User: The target is a bacterial PadR family transcriptional regulator.

Target sequence: MKEQNELKKGSTQTLILAVLSDSPSHGYAIAREIERRSASALKMGEGALYPALRALETDGFISSAWEVQISGPARKVYTLTGKGHGELARQRSAWQKFSDAVNSVIGGAPHGQPT

Starting minibinder: DLGIRVNKKEKAEITKILEPLSEGSDRVLAWYEDLKKSGKATKSSTKLYDRIMGAFKIVMEFLARLVAQPDQ

Predicted structure:
């Protein structure tokens, strides 16, 4: 139960960190990019997105600044920190290990190839 | 250059105001993008969107600039 909850939380944070590793972005753009990359399989609602962003900033994995826009309202733009890059690498590795373990049980890994 | 100076405590309160405003403007953007994607955007809904976002821009730009000033 606790480990499953931590994995769900880590998955949400991992997705945000991955998007920000490519470029700084604001909240709506992060959610849209997650949806785009997953071919709409993953949709991050406001109830999950903004709490995750706050937690990541509190832990020092991202930083933010308000940016005045030429068109539209000022936006809070998030940037991945150096600590955040390290955390993304850690979470990618943890996901790979978990995914390999699951595939070993259910048989999803390619036969005879690295998993 | 705004003619209004704010201290650190006031900046913290302004930031608390800015965050829900930014989340609200993101909600409006998402709503309008969904209307466009579904082909349901009209001249009227576009005008409503523009007016709402214009109001967000005025308030949020002013508040963001206050926070960006050096501490007094």
């Amino acid at each position: 139960m606790k480990e499953q909850n931590e994995l769900k939380k880590g998955s949400t944070q991992t997705l945000i960190l991955a998007v920000l590793s490519d470029s700084p972005s604001h909240g709506y753009a992060i959610a849209r990019e997650i949806e785009r990359r997953s071919a709409s399989a993953l949709k991050m609602g406001e109830g999950a997105l903004y709490p995750a962003l706050r937690a990541l900033e509190t832990d020092g994995f991202i930083s933010s600044a308000w940016e005045v826009q030429i068109s539209g309202p000022a936006r809070k733009v998030y940037t991945l920190t150096g600590k955040g890059h390290g955390e993304l690498a850690r979470q990618r590795s943890a996901w790979q290990k978990f995914s390999d373990a699951v595939n070993s049980v259910i048989g999803g890994a390619p036969h005879g190839q690295p998993t | 250059d705004l003619g209004i100076r704010v201290n650190k405590k006031e900046k913290a309160e302004i930031t608390k105001i800015l965050e829900p405003l930014s989340e609200g403007s993101d909600r409006v953007l998402a709503w309008y993008e969904d209307l466009k994607k579904s082909g349901k955007a009209t001249k009227s809904s576009t005008k409503l969107y523009d007016r709402i976002m214009g109001a967000f821009k005025i308030v949020m730009e002013f508040l963001a600039r206050l926070v960006a000033q050096p501490d007094q």

The structures and binding outcomes discussed here are all computed predictions, not measurements.

What would you expect from the binder mutations L18->R, E23->A and E61->D?

Reply: Expect much weaker predicted binding. In the starting design, L18 and E23 on the binder's first helix rest against the target's W66 and Y50 respectively, and E23 forms a salt bridge with the target's R54. E61, on the second helix, touches the target's V68. The variant has no reliable pose. Alanine cannot keep that salt bridge and arginine replaces a greasy contact with a charge, but no mutation can be singled out.

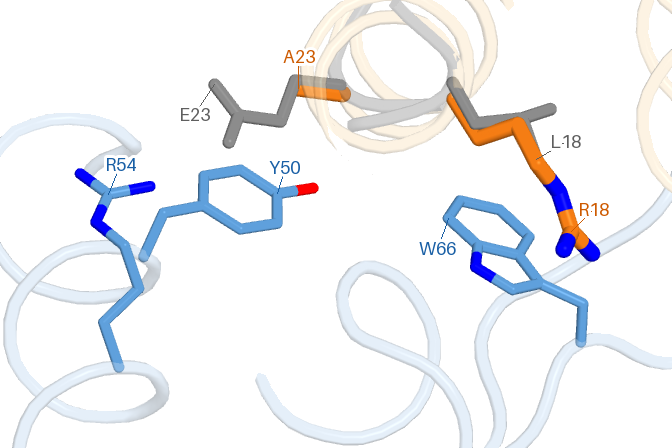
E23->A and L18->R, overlaid on the earlier pose near the target's Y50, R54 and W66, with old side chains gray, new ones orange and target residues blue. These views use one predicted model apiece and draw its polar contacts as dashes; the discussion ignores those that don't recur across predictions.

User: Do T15->Q, E19->K and A30->K make the binder stick better?

Reply: No, they make predicted binding far worse, and no dependable pose emerges. Originally T15 only grazes the target's W66, E19 pairs with its K76, and A30 lies against its Y28. Lysine at 19 would turn attraction into repulsion, and lysine at 30 may crowd the tyrosine.

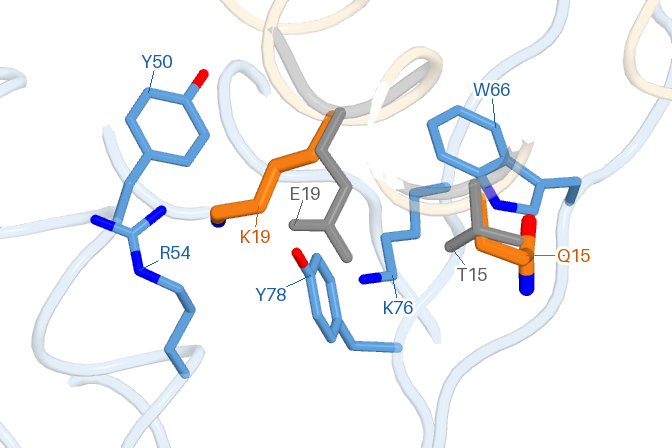
E19->K and T15->Q, overlaid on the earlier pose near the target's W66 and K76.

User: If we swap in E23->Q, K57->T and E61->F, does the binder hold on any differently?

Reply: Yes, it is predicted to lose hold, and its placement becomes uncertain. K57, on the second helix, normally lies along a target loop, hydrogen bonding to the backbone of Q69, I70 and G72. Threonine is probably too short for that. Glutamine also removes the charge that pairs with the target's R54, while phenylalanine adds bulk beside its V68.

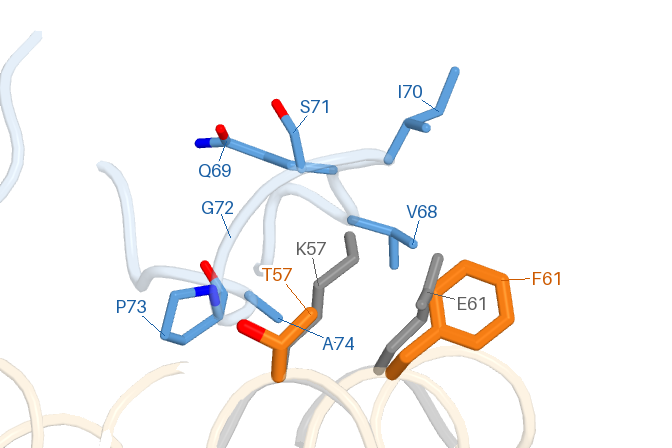
K57->T and E61->F beside the target loop from V68 to A74.

User: What would you expect with S22->I, K57->E and E61->K?

Reply: Expect far weaker binding in the model, with no trustworthy pose. S22 originally touches the target's W66, while K57 and E61 meet its loop. Glutamate at 57 cannot donate lysine's hydrogen bonds to backbone carbonyls, a plausible cause, although the branched isoleucine or the reversed charge at 61 could also contribute.

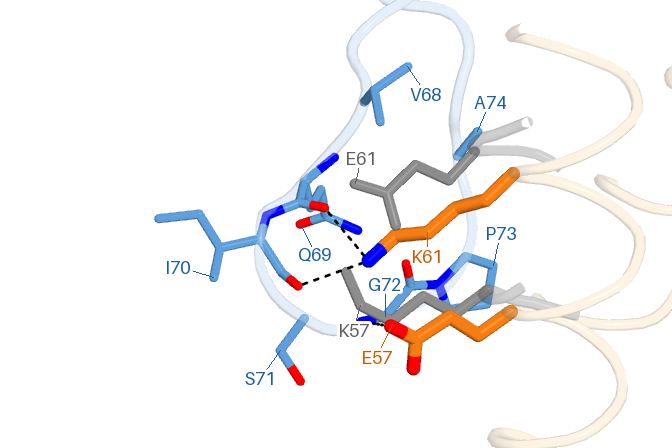
K57->E and E61->K along the target loop from V68 to A74.

User: Does E19->D alone make the binder stick better?

Reply: Yes, it improves predicted binding, and this becomes the best design so far. Both acids form a salt bridge with the target's K76, so the contacts do not explain the gain. Perhaps the shorter aspartate holds its charge in place with less flexibility.

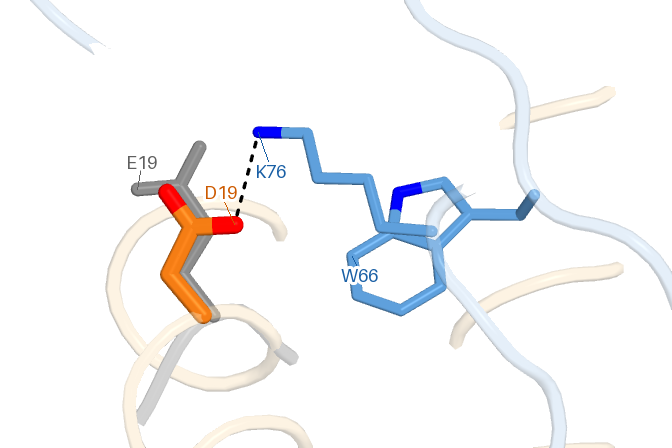
E19->D with the target's W66 and K76.

User: If we add L29->Q, K37->Q and A64->E, does the hold change?

Reply: Yes, the predicted hold is much weaker. Residue 29 trades packing on the target's Y28 for a hydrogen bond to its R75. Q37 removes a like-charge encounter with the target's R32, but E64 barely reaches the target's W66, which alanine sat against. The binder's M60 gains contact with W66, while its D26 loses packing and a backbone hydrogen bond at Y28, and its S25 leaves the target's P73. The lost packing may outweigh the polar gains.

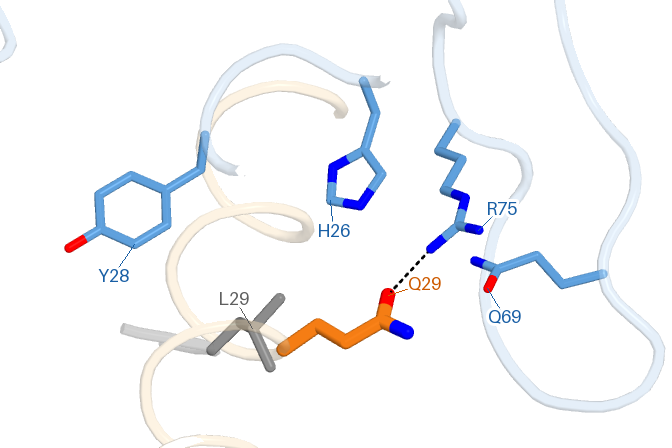
L29->Q near the target's Y28 and R75.

User: What would you expect from T15->D, A30->S and E61->N?

Reply: Expect stronger binding in the prediction, so all three carry forward. D15 hydrogen bonds to the target's W66, where threonine had no steady contact, and S30 still sits against the target's Y28. N61 keeps touching the target's V68 and adds a hydrogen bond to its A74 backbone, a job that suits an amide. The binder's R65 also reaches V68, though its S25 and K57 give up contacts with the target's P73 and Q69 respectively. The new hydrogen bonds may explain the gain, but neither is isolated.

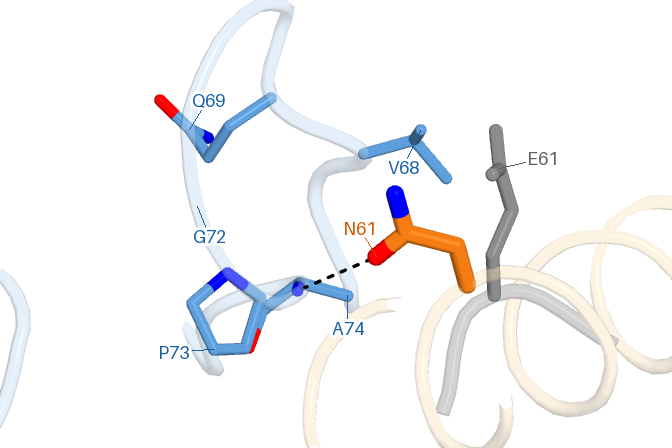
E61->N near the target's V68 and A74.

User: Do L18->Q, E23->D and R27->Y help it stick?

Reply: No, computed binding is far worse, without a convincing pose. In the best design so far, L18 covers the target's W66, E23 reaches its Y50 and R54, and R27 lies against its E46. Aspartate keeps the charge but may fall short of R54, glutamine is less hydrophobic than leucine, and tyrosine removes a positive charge beside an acid.

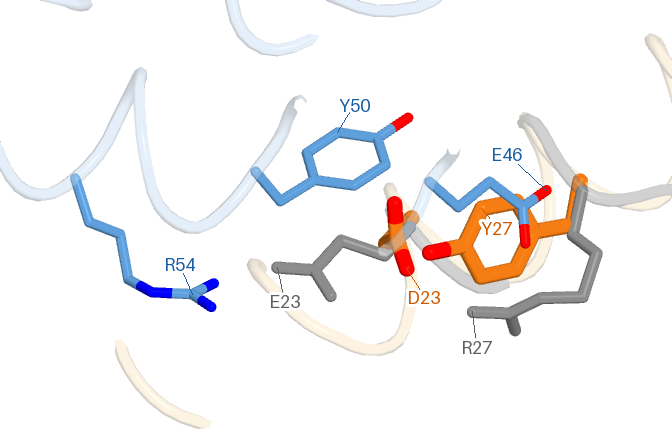
E23->D and R27->Y, overlaid on the earlier pose near the target's E46, Y50 and R54.

User: If we swap in just M60->D, does the binder hold on differently?

Reply: Yes, it loses much of its predicted hold. M60 packs against the target's P73, whereas aspartate hydrogen bonds to the target's W66 and pairs with its K76. The pose shifts: the binder's D15 and L18 leave W66 for the target's R54, and its D19 leaves K76 for the target's Y50. A charge at this nonpolar spot appears to pull the interface out of register, despite finding partners of its own.

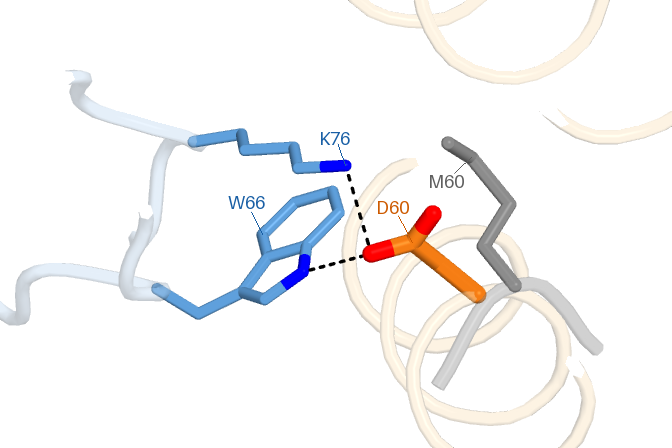
M60->D near the target's W66 and K76, with the old binder overlaid on the new pose.

User: What would you expect from L2->N, S22->E and A68->N?

Reply: Expect stronger modelled binding, making this the best design so far. E22 keeps serine's contact with the target's W66 and extends to its K76, packing there and hydrogen bonding to the backbone. N68 bonds to the W66 backbone, where alanine had no steady contact, and loop residue 2 stays clear of the target. The binder's D15 gains a salt bridge with K76, while its D26 and S30 lose some contacts around the target's Y28 and Y50. Better anchoring on the strands carrying W66 and K76 is a plausible explanation.

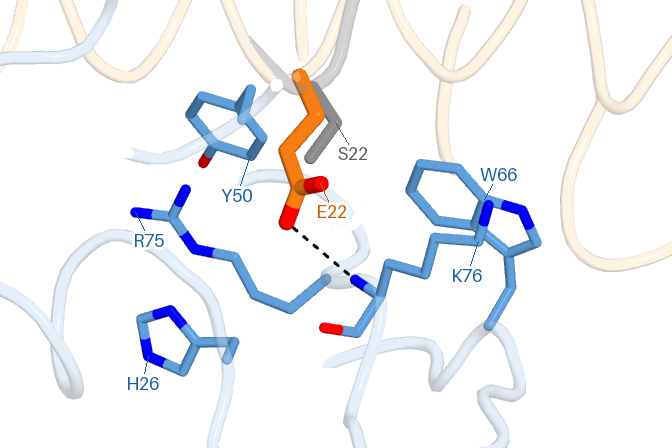
S22->E near the target's W66, R75 and K76.

User: Do E23->L, D26->P and R27->M make it stick better?

Reply: No, predicted binding falls sharply and the model finds no clear pose. D26 ordinarily touches the target's Y28, hydrogen bonds to its Y50 and pairs with its R75. These mutations strip that polar chemistry, along with the charges of E23 and R27 facing the target's R54 and E46. Proline may also disrupt the first helix.

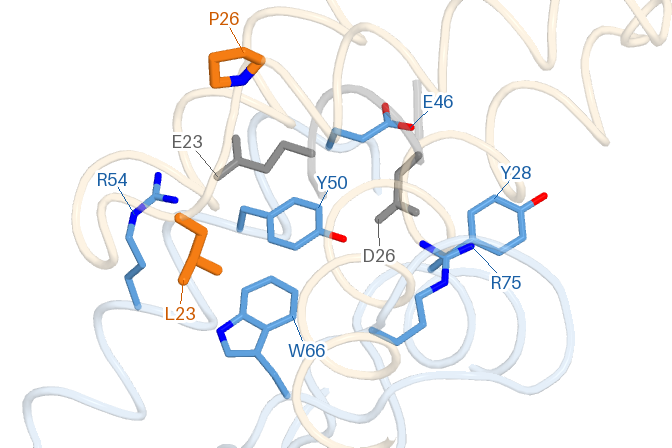
E23->L and D26->P, overlaid on the earlier pose near the target's Y28, Y50, R54 and R75.

User: If we swap in D15->S, does the hold change?

Reply: Not really; it is predicted to be about the same, and D15 stays. Serine keeps the hydrogen bond to the target's W66 but loses the salt bridge to its K76. That bridge seems dispensable, perhaps because the binder's D19 already pairs with the same lysine.

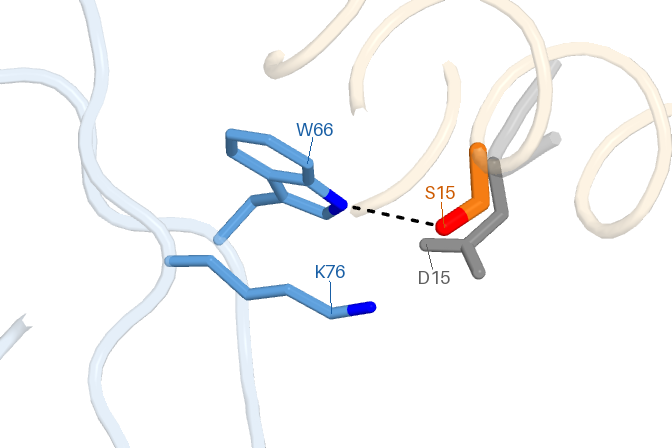
D15->S beside the target's W66 and K76.

User: What would you expect from E23->D, K57->Y and M60->L?

Reply: Expect much weaker predicted binding. D23 still touches the target's Y50 but no longer pairs with its R54. L60 keeps methionine's contacts with the target's W66 and P73 but misses A74. Y57 retains the target's G72 and P73 and adds packing and a backbone hydrogen bond at its I70, while the binder's A64 meets W66. The shorter reach at 23 or 60 may be costly, though the tyrosine could also fit poorly despite its added contacts.

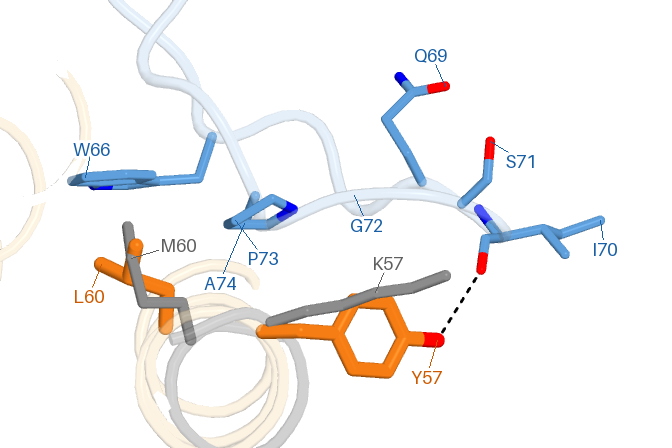
K57->Y and M60->L near the target's W66, I70, G72, P73 and A74.

User: Do R27->I, L29->P and N61->L improve its grip?

Reply: No, they make modelled binding far worse and leave the pose unresolved. R27 and L29 normally lie against the target's E46 and Y28 respectively, and N61 bonds to its A74 backbone. Leucine's side chain cannot make that bond, isoleucine offers E46 no opposite charge, and proline risks kinking the first helix.

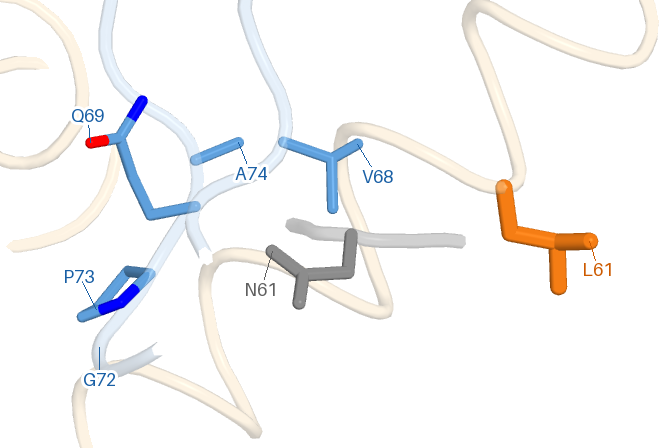
N61->L, overlaid on the earlier pose near the target's V68 and A74.

User: If we swap in E22->Q, L29->H and M60->A, does it hold on differently?

Reply: Yes, it loses hold in the prediction. Q22 preserves glutamate's contacts and also touches the target's R75, and H29 stays against the target's Y28. A60, however, loses the target's W66 and only brushes its P73 and A74. The binder's D26 and R27 also lose their packing on the target's Y28 and E46. The space left by methionine is a likely contributor, though it is not isolated here.

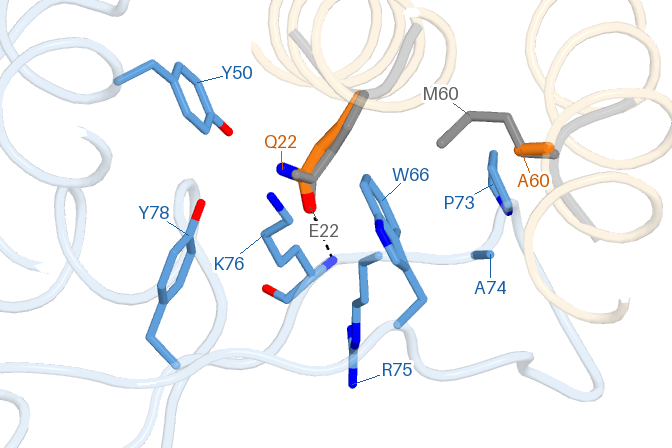
E22->Q and M60->A near the target's W66, P73, A74 and K76.

User: What would you expect from L18->Y, E23->G and E33->D?

Reply: Expect far weaker computed binding, with no credible pose. Glycine removes the side chain that meets the target's Y50 and R54, and tends to destabilize helices. Tyrosine may be too bulky where L18 meets the target's W66. E33 only skims the target's Y28, making it a less obvious suspect.

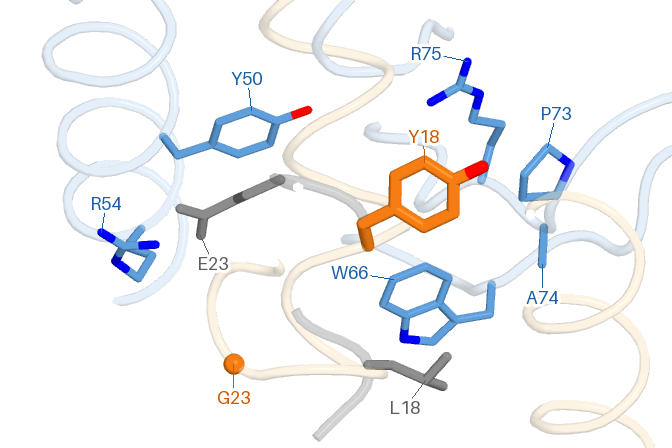
L18->Y and E23->G, overlaid on the earlier pose near the target's Y50, R54 and W66.

User: Does L29->R make the binder stick better?

Reply: No, predicted binding stays roughly where it was, so L29 remains. Arginine packs on the target's Y28 as leucine does, presumably through its long carbon chain. The binder's N61 gains a hydrogen bond to the target's Q69 backbone, while its E23 touches the target's E46 and loses the salt bridge to R54. That bridge alone may therefore not explain why variants mutated at 23 fare poorly.

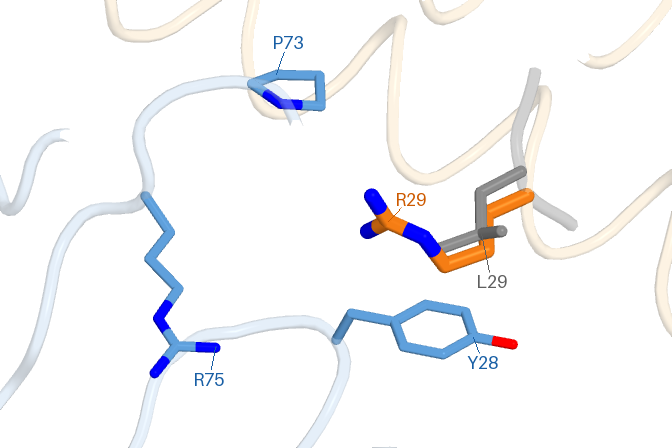
L29->R near the target's Y28, P73 and R75.

User: Which design comes out best overall?

Reply: The one carrying L2->N, T15->D, E19->D, S22->E, A30->S, E61->N and A68->N. It is predicted to bind far better than the starting design, with a confidently modelled interface.

Final sequence: DNGIRVNKKEKAEIDKILDPLEEGSDRVLSWYEDLKKSGKATKSSTKLYDRIMGAFKIVMNFLARLVNQPDQ

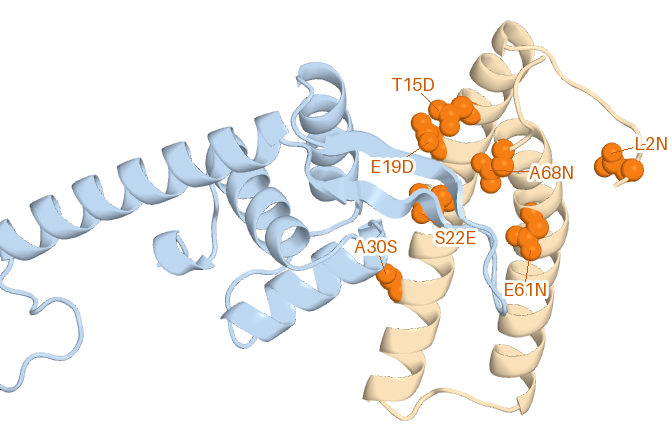
The final complex, with the target pale blue, the binder pale orange and side chains that differ from the start as orange spheres.

User: What does this target want from a binder?

Reply: The predictions favor nonpolar packing around the target's W66 and P73, bordered by polar contacts. On the binder's first helix, that means leucine at 18, aspartate over glutamate at 19 facing the target's K76, and aspartate or serine at 15 bonding to W66. The best design also uses E22 against K76, E23 and D26 toward the target's Y50, R54 and R75, and R27 beside its E46. Position 29 accepts leucine or arginine against the target's Y28.

On the second helix, the binder's M53, F56, K57 and M60 gather around the target's P73, while asparagines at 61 and 68 bond to the target's backbone. Support for those asparagines and for E22 comes only from combined mutations.

The clearest thing to avoid is aspartate in place of M60. The predictions also disfavor prolines in the first helix and replacements of the binder's L18, E23, R27 or K57, although each of those changes comes alongside others.